# A nanobody on the helical face and strand of a BolA protein

The surface this nanobody covers is a helical face, a short loop and a neighbouring strand on a BolA family transcriptional regulator from Gammaproteobacteria.

Target sequence: MNEQDLMQRIKEIYPDAEISVAGESCSFEVNVTTPAFADMKSLQRQRSILTLFNQEIASGELHALTIRAKTPDEVAAS

Starting nanobody: QVQLQESGGGLVQAGGSLRLSCAASGRTDSLFMMGWFRQAPGKEREFVTAILTIDDSANYADSVKGRFTISRDNAKNTAYLQMNSLKPEDTAVYYCAGWSVDSGRISGFERYWGQGTQVTVSS

Numbering runs sequentially along each chain and follows no antibody scheme. The structures are computed, and every change in binding is a model's estimate of the interface, not a measurement.

The target's helices present L43, Q46, R47, L50, T51, N54, Q55, I57 and A58. Its loop holds L62 and H63, and its strand runs from A64 through T66. Each variant is made from the baseline, the best design so far, and compared with it.

## The helical face

The first variant is F32W. In CDR1, F32 lies against target R47, L50 and I57. The variant is predicted to bind far more loosely than the baseline. W32 keeps target L50 and I57 and hydrogen-bonds to target N54, but leaves target R47. Binder L52, N59 and V101 also lose contacts, suggesting that the larger ring displaces its neighbours.

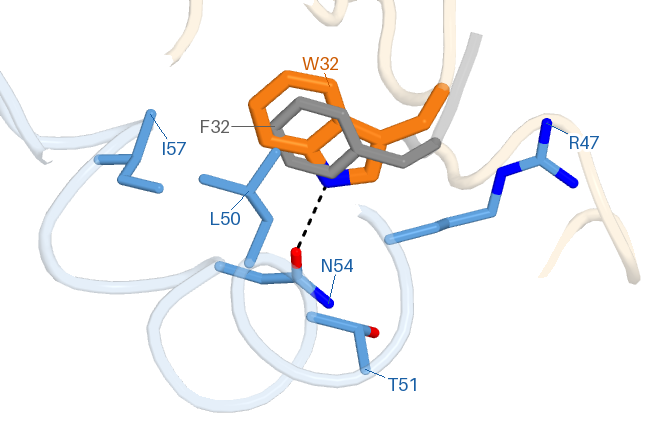
F32W beside target R47, L50, T51, N54 and I57, with the old side chain gray, the new one orange and target residues blue. Only one of the repeated predictions is pictured each time, with dashes for its possible hydrogen bonds; the text goes by what most predictions agree on, which may be fewer bonds.

S30N/F32R changes that phenylalanine along with a serine that grazes target L43. Carrying both mutations, the binder is severely impaired in predicted binding, and no reliable pose emerges. Arginine would bring positive charge near target R47 and two hydrophobic side chains, a plausible cause, although S30N may contribute.

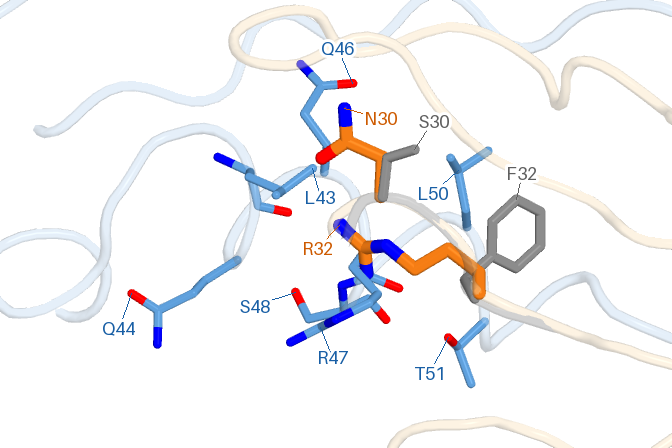
S30N/F32R laid onto the baseline pose, near target L43, R47, L50 and T51.

M33Y replaces a methionine resting on target N54, I57 and A58. Relative to the baseline, it makes a much poorer predicted binder, with no dependable placement on the target. Methionine can bend to fit a surface, whereas the rigid tyrosine ring may find no room.

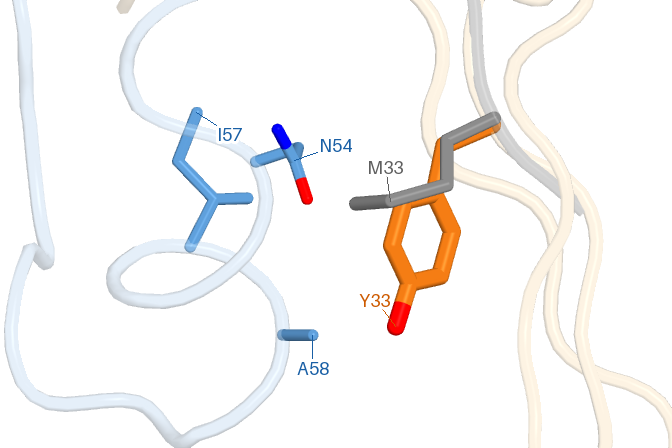
M33Y laid onto the baseline pose, with target N54, I57 and A58.

## Around the edges of the site

In L31F/S107T, the original leucine brushes target R47, while the serine touches target A64 and forms a backbone-to-backbone hydrogen bond with target L65. Predicted engagement with the target fades. Both new residues keep those contacts and binder S30 settles against target L43, so the contacts do not explain the decline.

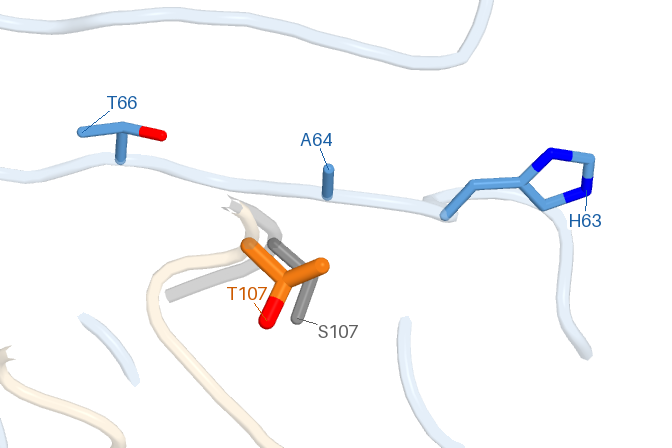
S107T with target H63, A64 and T66.

L52W enlarges a CDR2 leucine that sits against target T51 and N54. In a few words, the prediction is much worse. The complex has no convincing pose, perhaps because an indole is too bulky to lie this close to the helix.

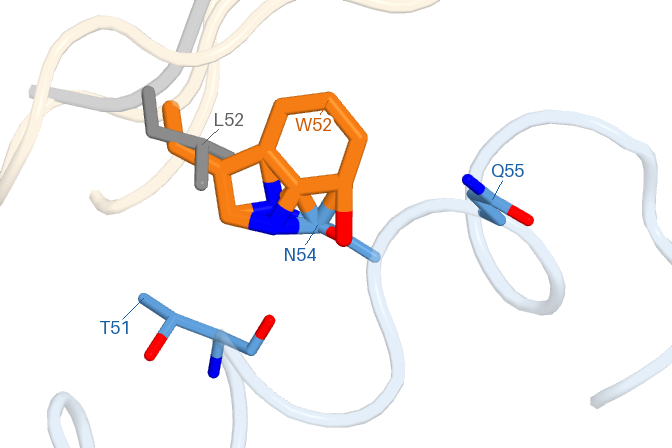
L52W with target T51, N54 and Q55.

N59S/S107W alters an asparagine hydrogen-bonded to target N54 and Q55, together with the serine beside target A64 and L65. The predicted advantage goes to the baseline by a wide margin, and the variant's position is uncertain. Serine may fall short of the polar partners, or tryptophan may crowd the strand.

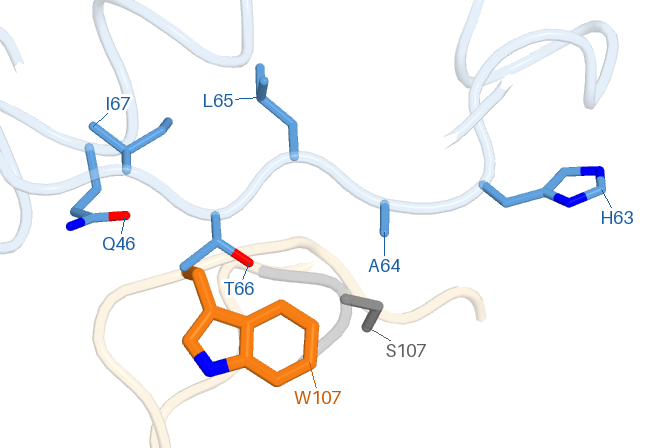
S107W laid onto the baseline pose, near target H63, A64, L65 and T66.

N59E/I106S changes the same asparagine and a CDR3 isoleucine whose backbone hydrogen-bonds to target T66. The binder is predicted to be on par with the baseline, which stays in place. E59 holds target Q55 but lets go of target N54. S106 retains the bond to target T66, as one might expect when the main chain makes it.

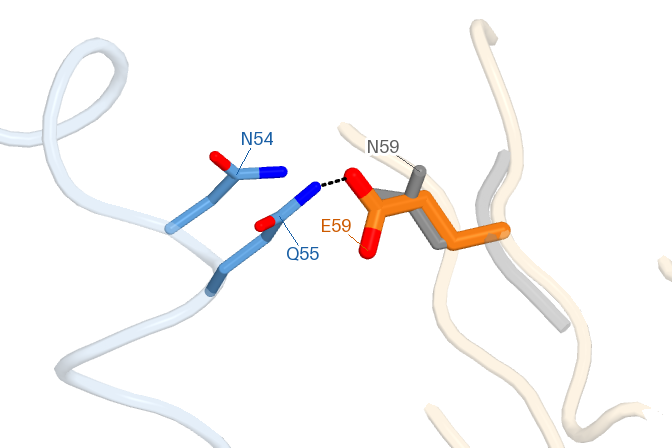
N59E with target N54 and Q55.

N59H/F109A pairs another change to that asparagine with removal of a CDR3 ring touching target L50, I57, H63 and A64. With these mutations, predicted binding is heavily impaired and no trustworthy pose is found. Alanine probably leaves a hydrophobic gap, though the histidine cannot be excluded as a cause.

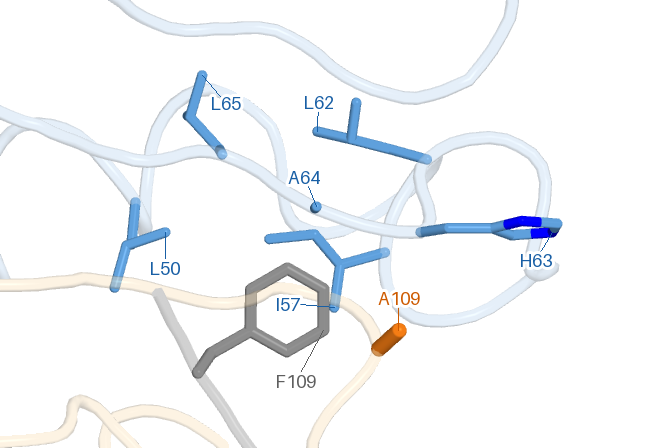
F109A laid onto the baseline pose, with target L50, I57, L62, H63 and A64.

L52I reshapes the leucine against target T51 and N54. It yields an equivalent predicted binder and is not carried forward. I52 covers the same residues, and binder I54 gains contact with target R47. An isomer of leucine apparently fits where tryptophan does not.

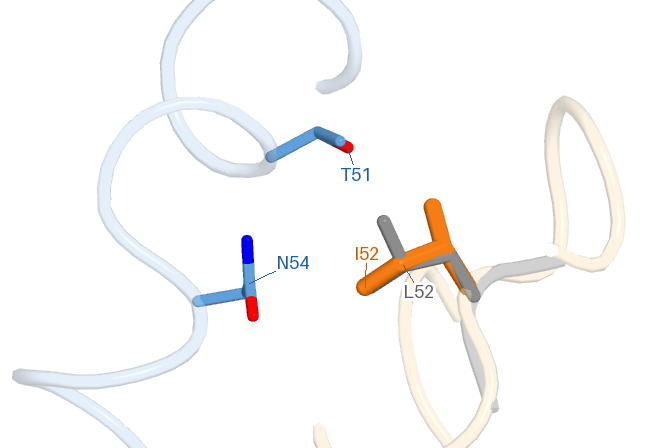
L52I with target T51 and N54.

S30W puts a large ring in place of the serine that skims target L43. Engagement is predicted to remain steady, so the baseline stands. W30 does rest on target L43, but extra contact at this presumably exposed edge seems to be worth little.

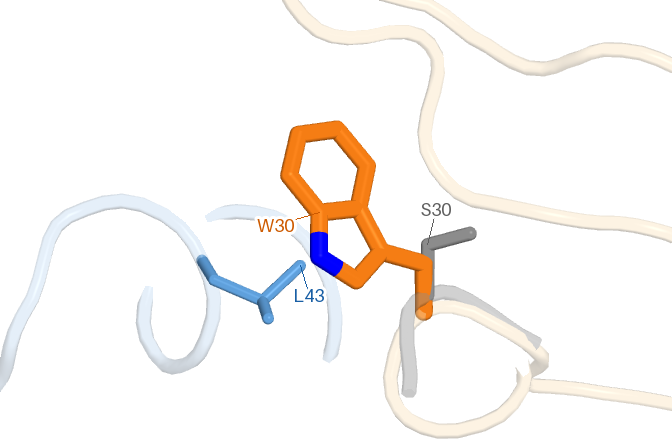
S30W with target L43.

## CDR3 between helix and strand

F109S acts alone on the phenylalanine spanning target L50, I57, H63 and A64. The predicted result is far worse. S109 only grazes target H63, and the interface shifts: binder F32 leaves target I57 for T51, while binder N59 and V101 lose contacts. New backbone bonds from binder L31 and G104 do not compensate, which suggests that the ring anchors the pose.

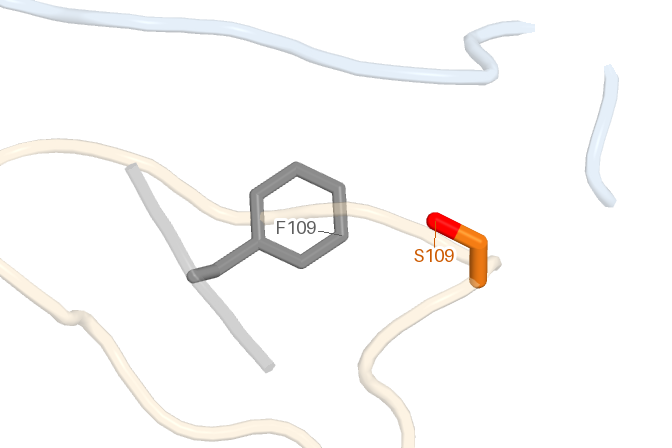
F109S, with the baseline binder laid onto the new pose and no target residue close enough to draw.

I106D/F109W changes that same ring and the isoleucine backbone-bonded to target T66. Here the predicted advantage goes to the variant, which becomes the baseline. W109 keeps all of phenylalanine's partners and also reaches target L62. D106 only brushes target A64 and T66, and binder S30 now rests on target L43. Fuller coverage of the hydrophobic patch is a reasonable explanation, but the two mutations are not separated.

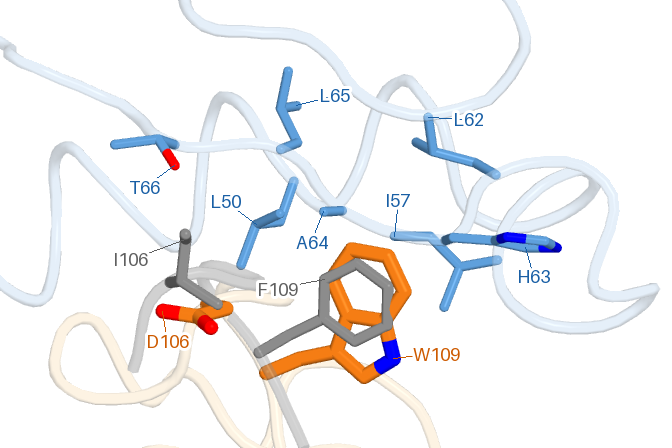
I106D/F109W with target L50, I57, L62, H63, A64 and T66.

D106I/G108W restores the isoleucine in place of the lightly touching aspartate and replaces a glycine that skims target L50 and L65. Predicted binding is far looser than the baseline's, with no credible pose. Since isoleucine is accommodated in the starting design, the likelier trouble is a second tryptophan wedged next to binder W109.

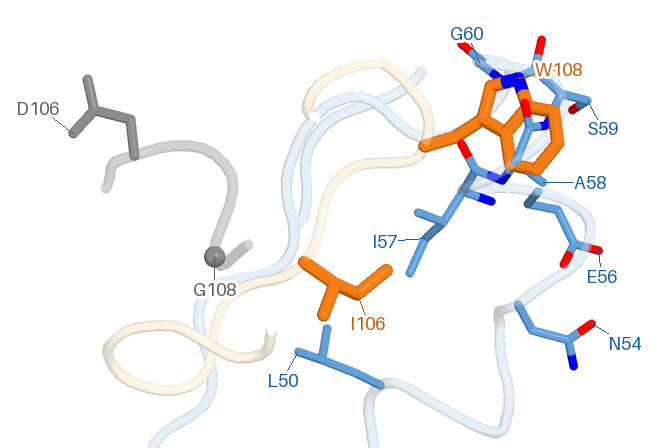
D106I/G108W laid onto the baseline pose, near target L50, N54, I57 and A58.

L31I/S107G changes the leucine brushing target R47 and the serine paired with the target's strand. Carrying these, the binder is impaired in predicted binding. I31 still brushes target R47, but G107 loses the backbone bond and only grazes target Q46 and L65. Binder D106 gains a backbone bond to target I67 and a salt bridge to target R68, while binder S30 and L52 lose contacts. Glycine may let the loop slip along the strand, although I31 could share responsibility.

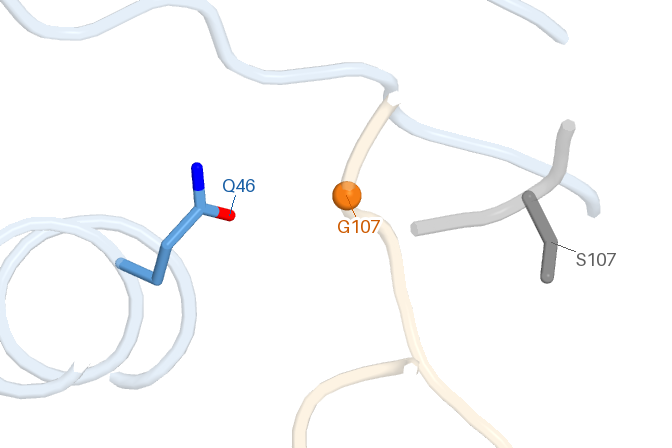
S107G near target Q46, with the baseline binder laid onto the new pose.

## Contacts on both sides of the site

L52S/G108S replaces the leucine on target T51 and N54 and the glycine near target L50 and L65. Relative to the baseline, the pair makes a better predicted binder, and both mutations are carried forward. S52 hydrogen-bonds to target T51, and S108 touches target L65 and bonds to its backbone. Binder F32 gains a backbone bond to target T51, and binder I54 meets target R47 and T51. Binder V101 leaves target L50, and binder S107 loses its strand bond. Small hydroxyl groups may allow a closer fit, though neither serine can be credited alone.

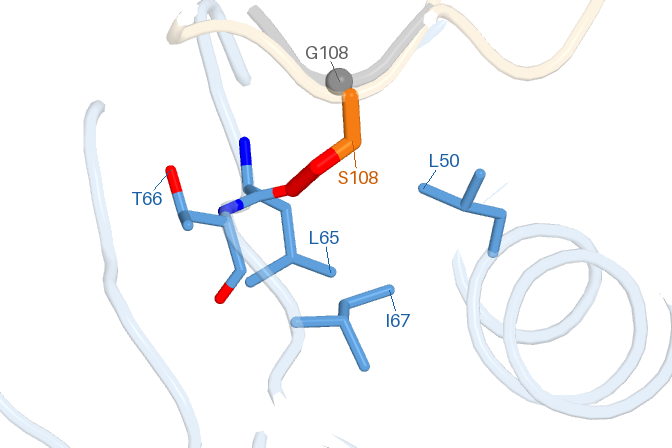
G108S with target L50, L65, T66 and I67.

F32Y/T53R changes the phenylalanine now against target R47, L50, T51 and I57, plus a threonine hydrogen-bonded to target R47. Predicted engagement fades sharply. Y32 keeps only target L50, and R53 finds no lasting partner. Binder D29 and L31 lose backbone bonds to target R47, and binder S52 loses target T51. Either a poorly accommodated tyrosine hydroxyl or repulsion between arginines could unsettle this network.

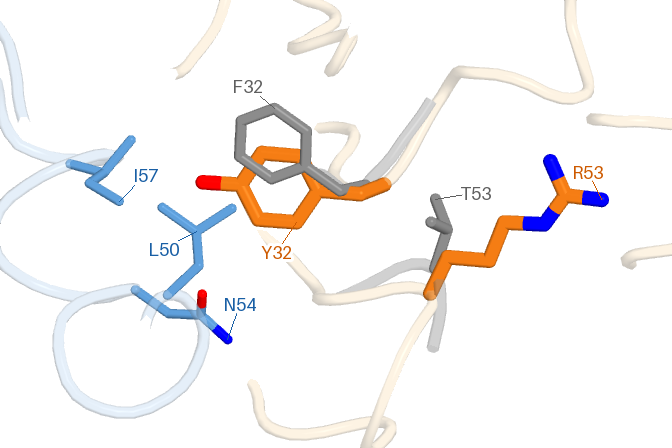
F32Y/T53R near target L50, N54 and I57, with the baseline binder laid onto the new pose.

S30I/S108I replaces two serines, the first resting on target L43 and the second bonded to the backbone of target L65. Summed up briefly, the prediction is much worse. I30 still touches target L43, whereas I108 makes no stable contact. Position 30 tolerated tryptophan earlier, so suspicion falls on position 108, where a branched hydrocarbon replaces the hydroxyl.

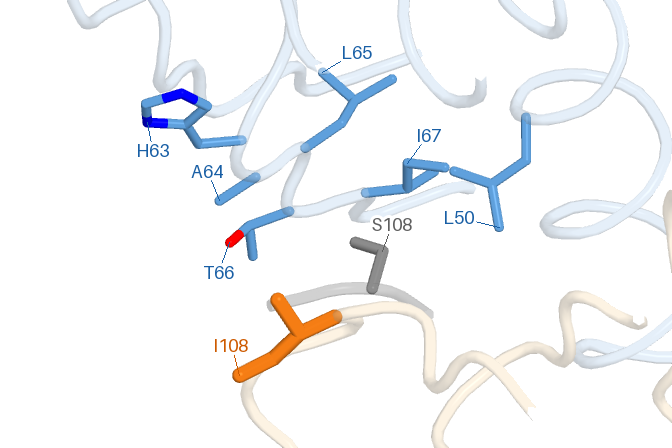
S108I with target L50, H63, A64, L65 and T66.

R105S shortens a CDR3 arginine that has no persistent contact with the target. The variant has the predicted advantage and becomes the baseline. S105 makes no lasting contact either, but binder S107 recovers its backbone bond with target L65. The effect is presumably indirect, perhaps through the loop's shape or charge.

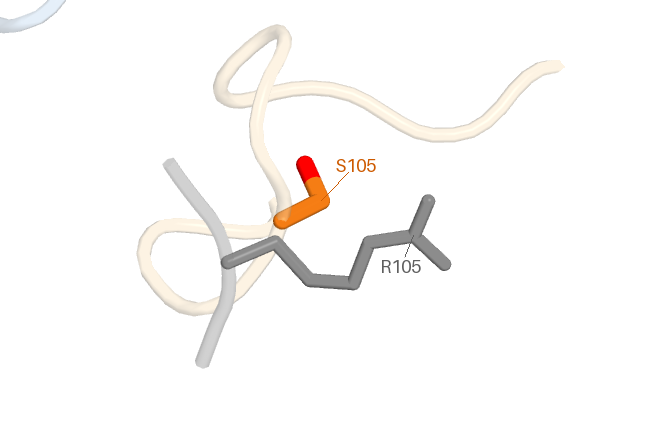
R105S, with no target residue close enough to draw.

W109Y replaces the tryptophan covering target L50, I57, L62, H63 and A64. The variant is predicted to bind more loosely than the baseline, so tryptophan stays. Y109 packs only against target L50 and I57 and hydrogen-bonds to the backbone of target L62. Binder S108 gains bonds to target Q46 and L65 and binder D29 meets target L43, but binder S107 loses its strand bond and binder F32 leaves target T51. The new polar contacts apparently do not repay the lost ring coverage.

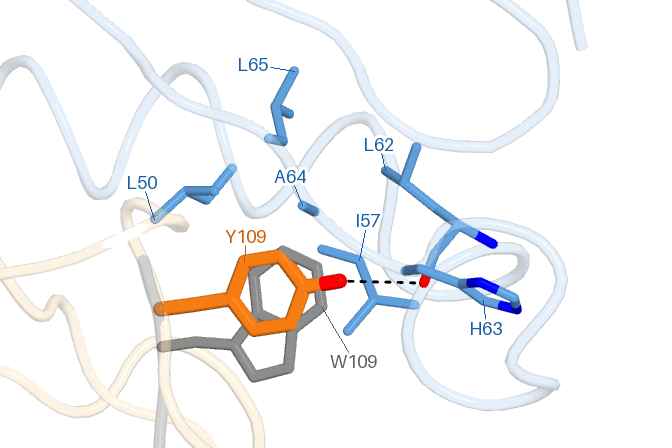
W109Y with target L50, I57, L62, H63 and A64.

## The interface as a whole

The best design carries L52S/R105S/I106D/G108S/F109W. It has a confidently modelled interface and is predicted to bind far better than the starting nanobody.

Final nanobody: QVQLQESGGGLVQAGGSLRLSCAASGRTDSLFMMGWFRQAPGKEREFVTAISTIDDSANYADSVKGRFTISRDNAKNTAYLQMNSLKPEDTAVYYCAGWSVDSGSDSSWERYWGQGTQVTVSS

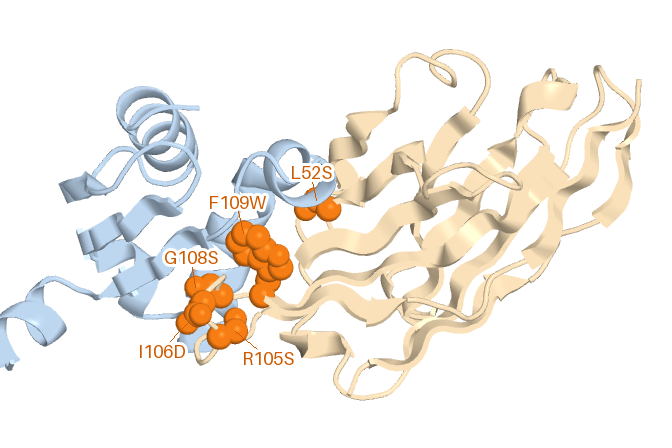
The final complex, with the target pale blue, the binder pale orange and side chains that differ from the start as orange spheres.

The predictions favor two aromatic residues on target L50 and I57. Binder position 32 does best as phenylalanine among the residues tried. Position 109 wants a large ring, with tryptophan extending to target L62, H63 and A64. Flexible M33 lies beside them, while binder F47 and W99 cover target A58 and binder V101 covers target L43, Q46 and R47, although those three are never varied.

Around this core, the favored design uses small polar side chains: binder S52 toward target T51, T53 toward target R47, and S107 and S108 along target L65, with serine also at the non-contacting position 105. Positions 30 and 106 appear more permissive.

The predictions argue against larger rings at binder positions 32, 33 and 52 and against small residues at 109. With less certainty, because those mutations come in pairs, they also discourage bulk at 107 and 108, glycine at 107, and arginine close to target R47.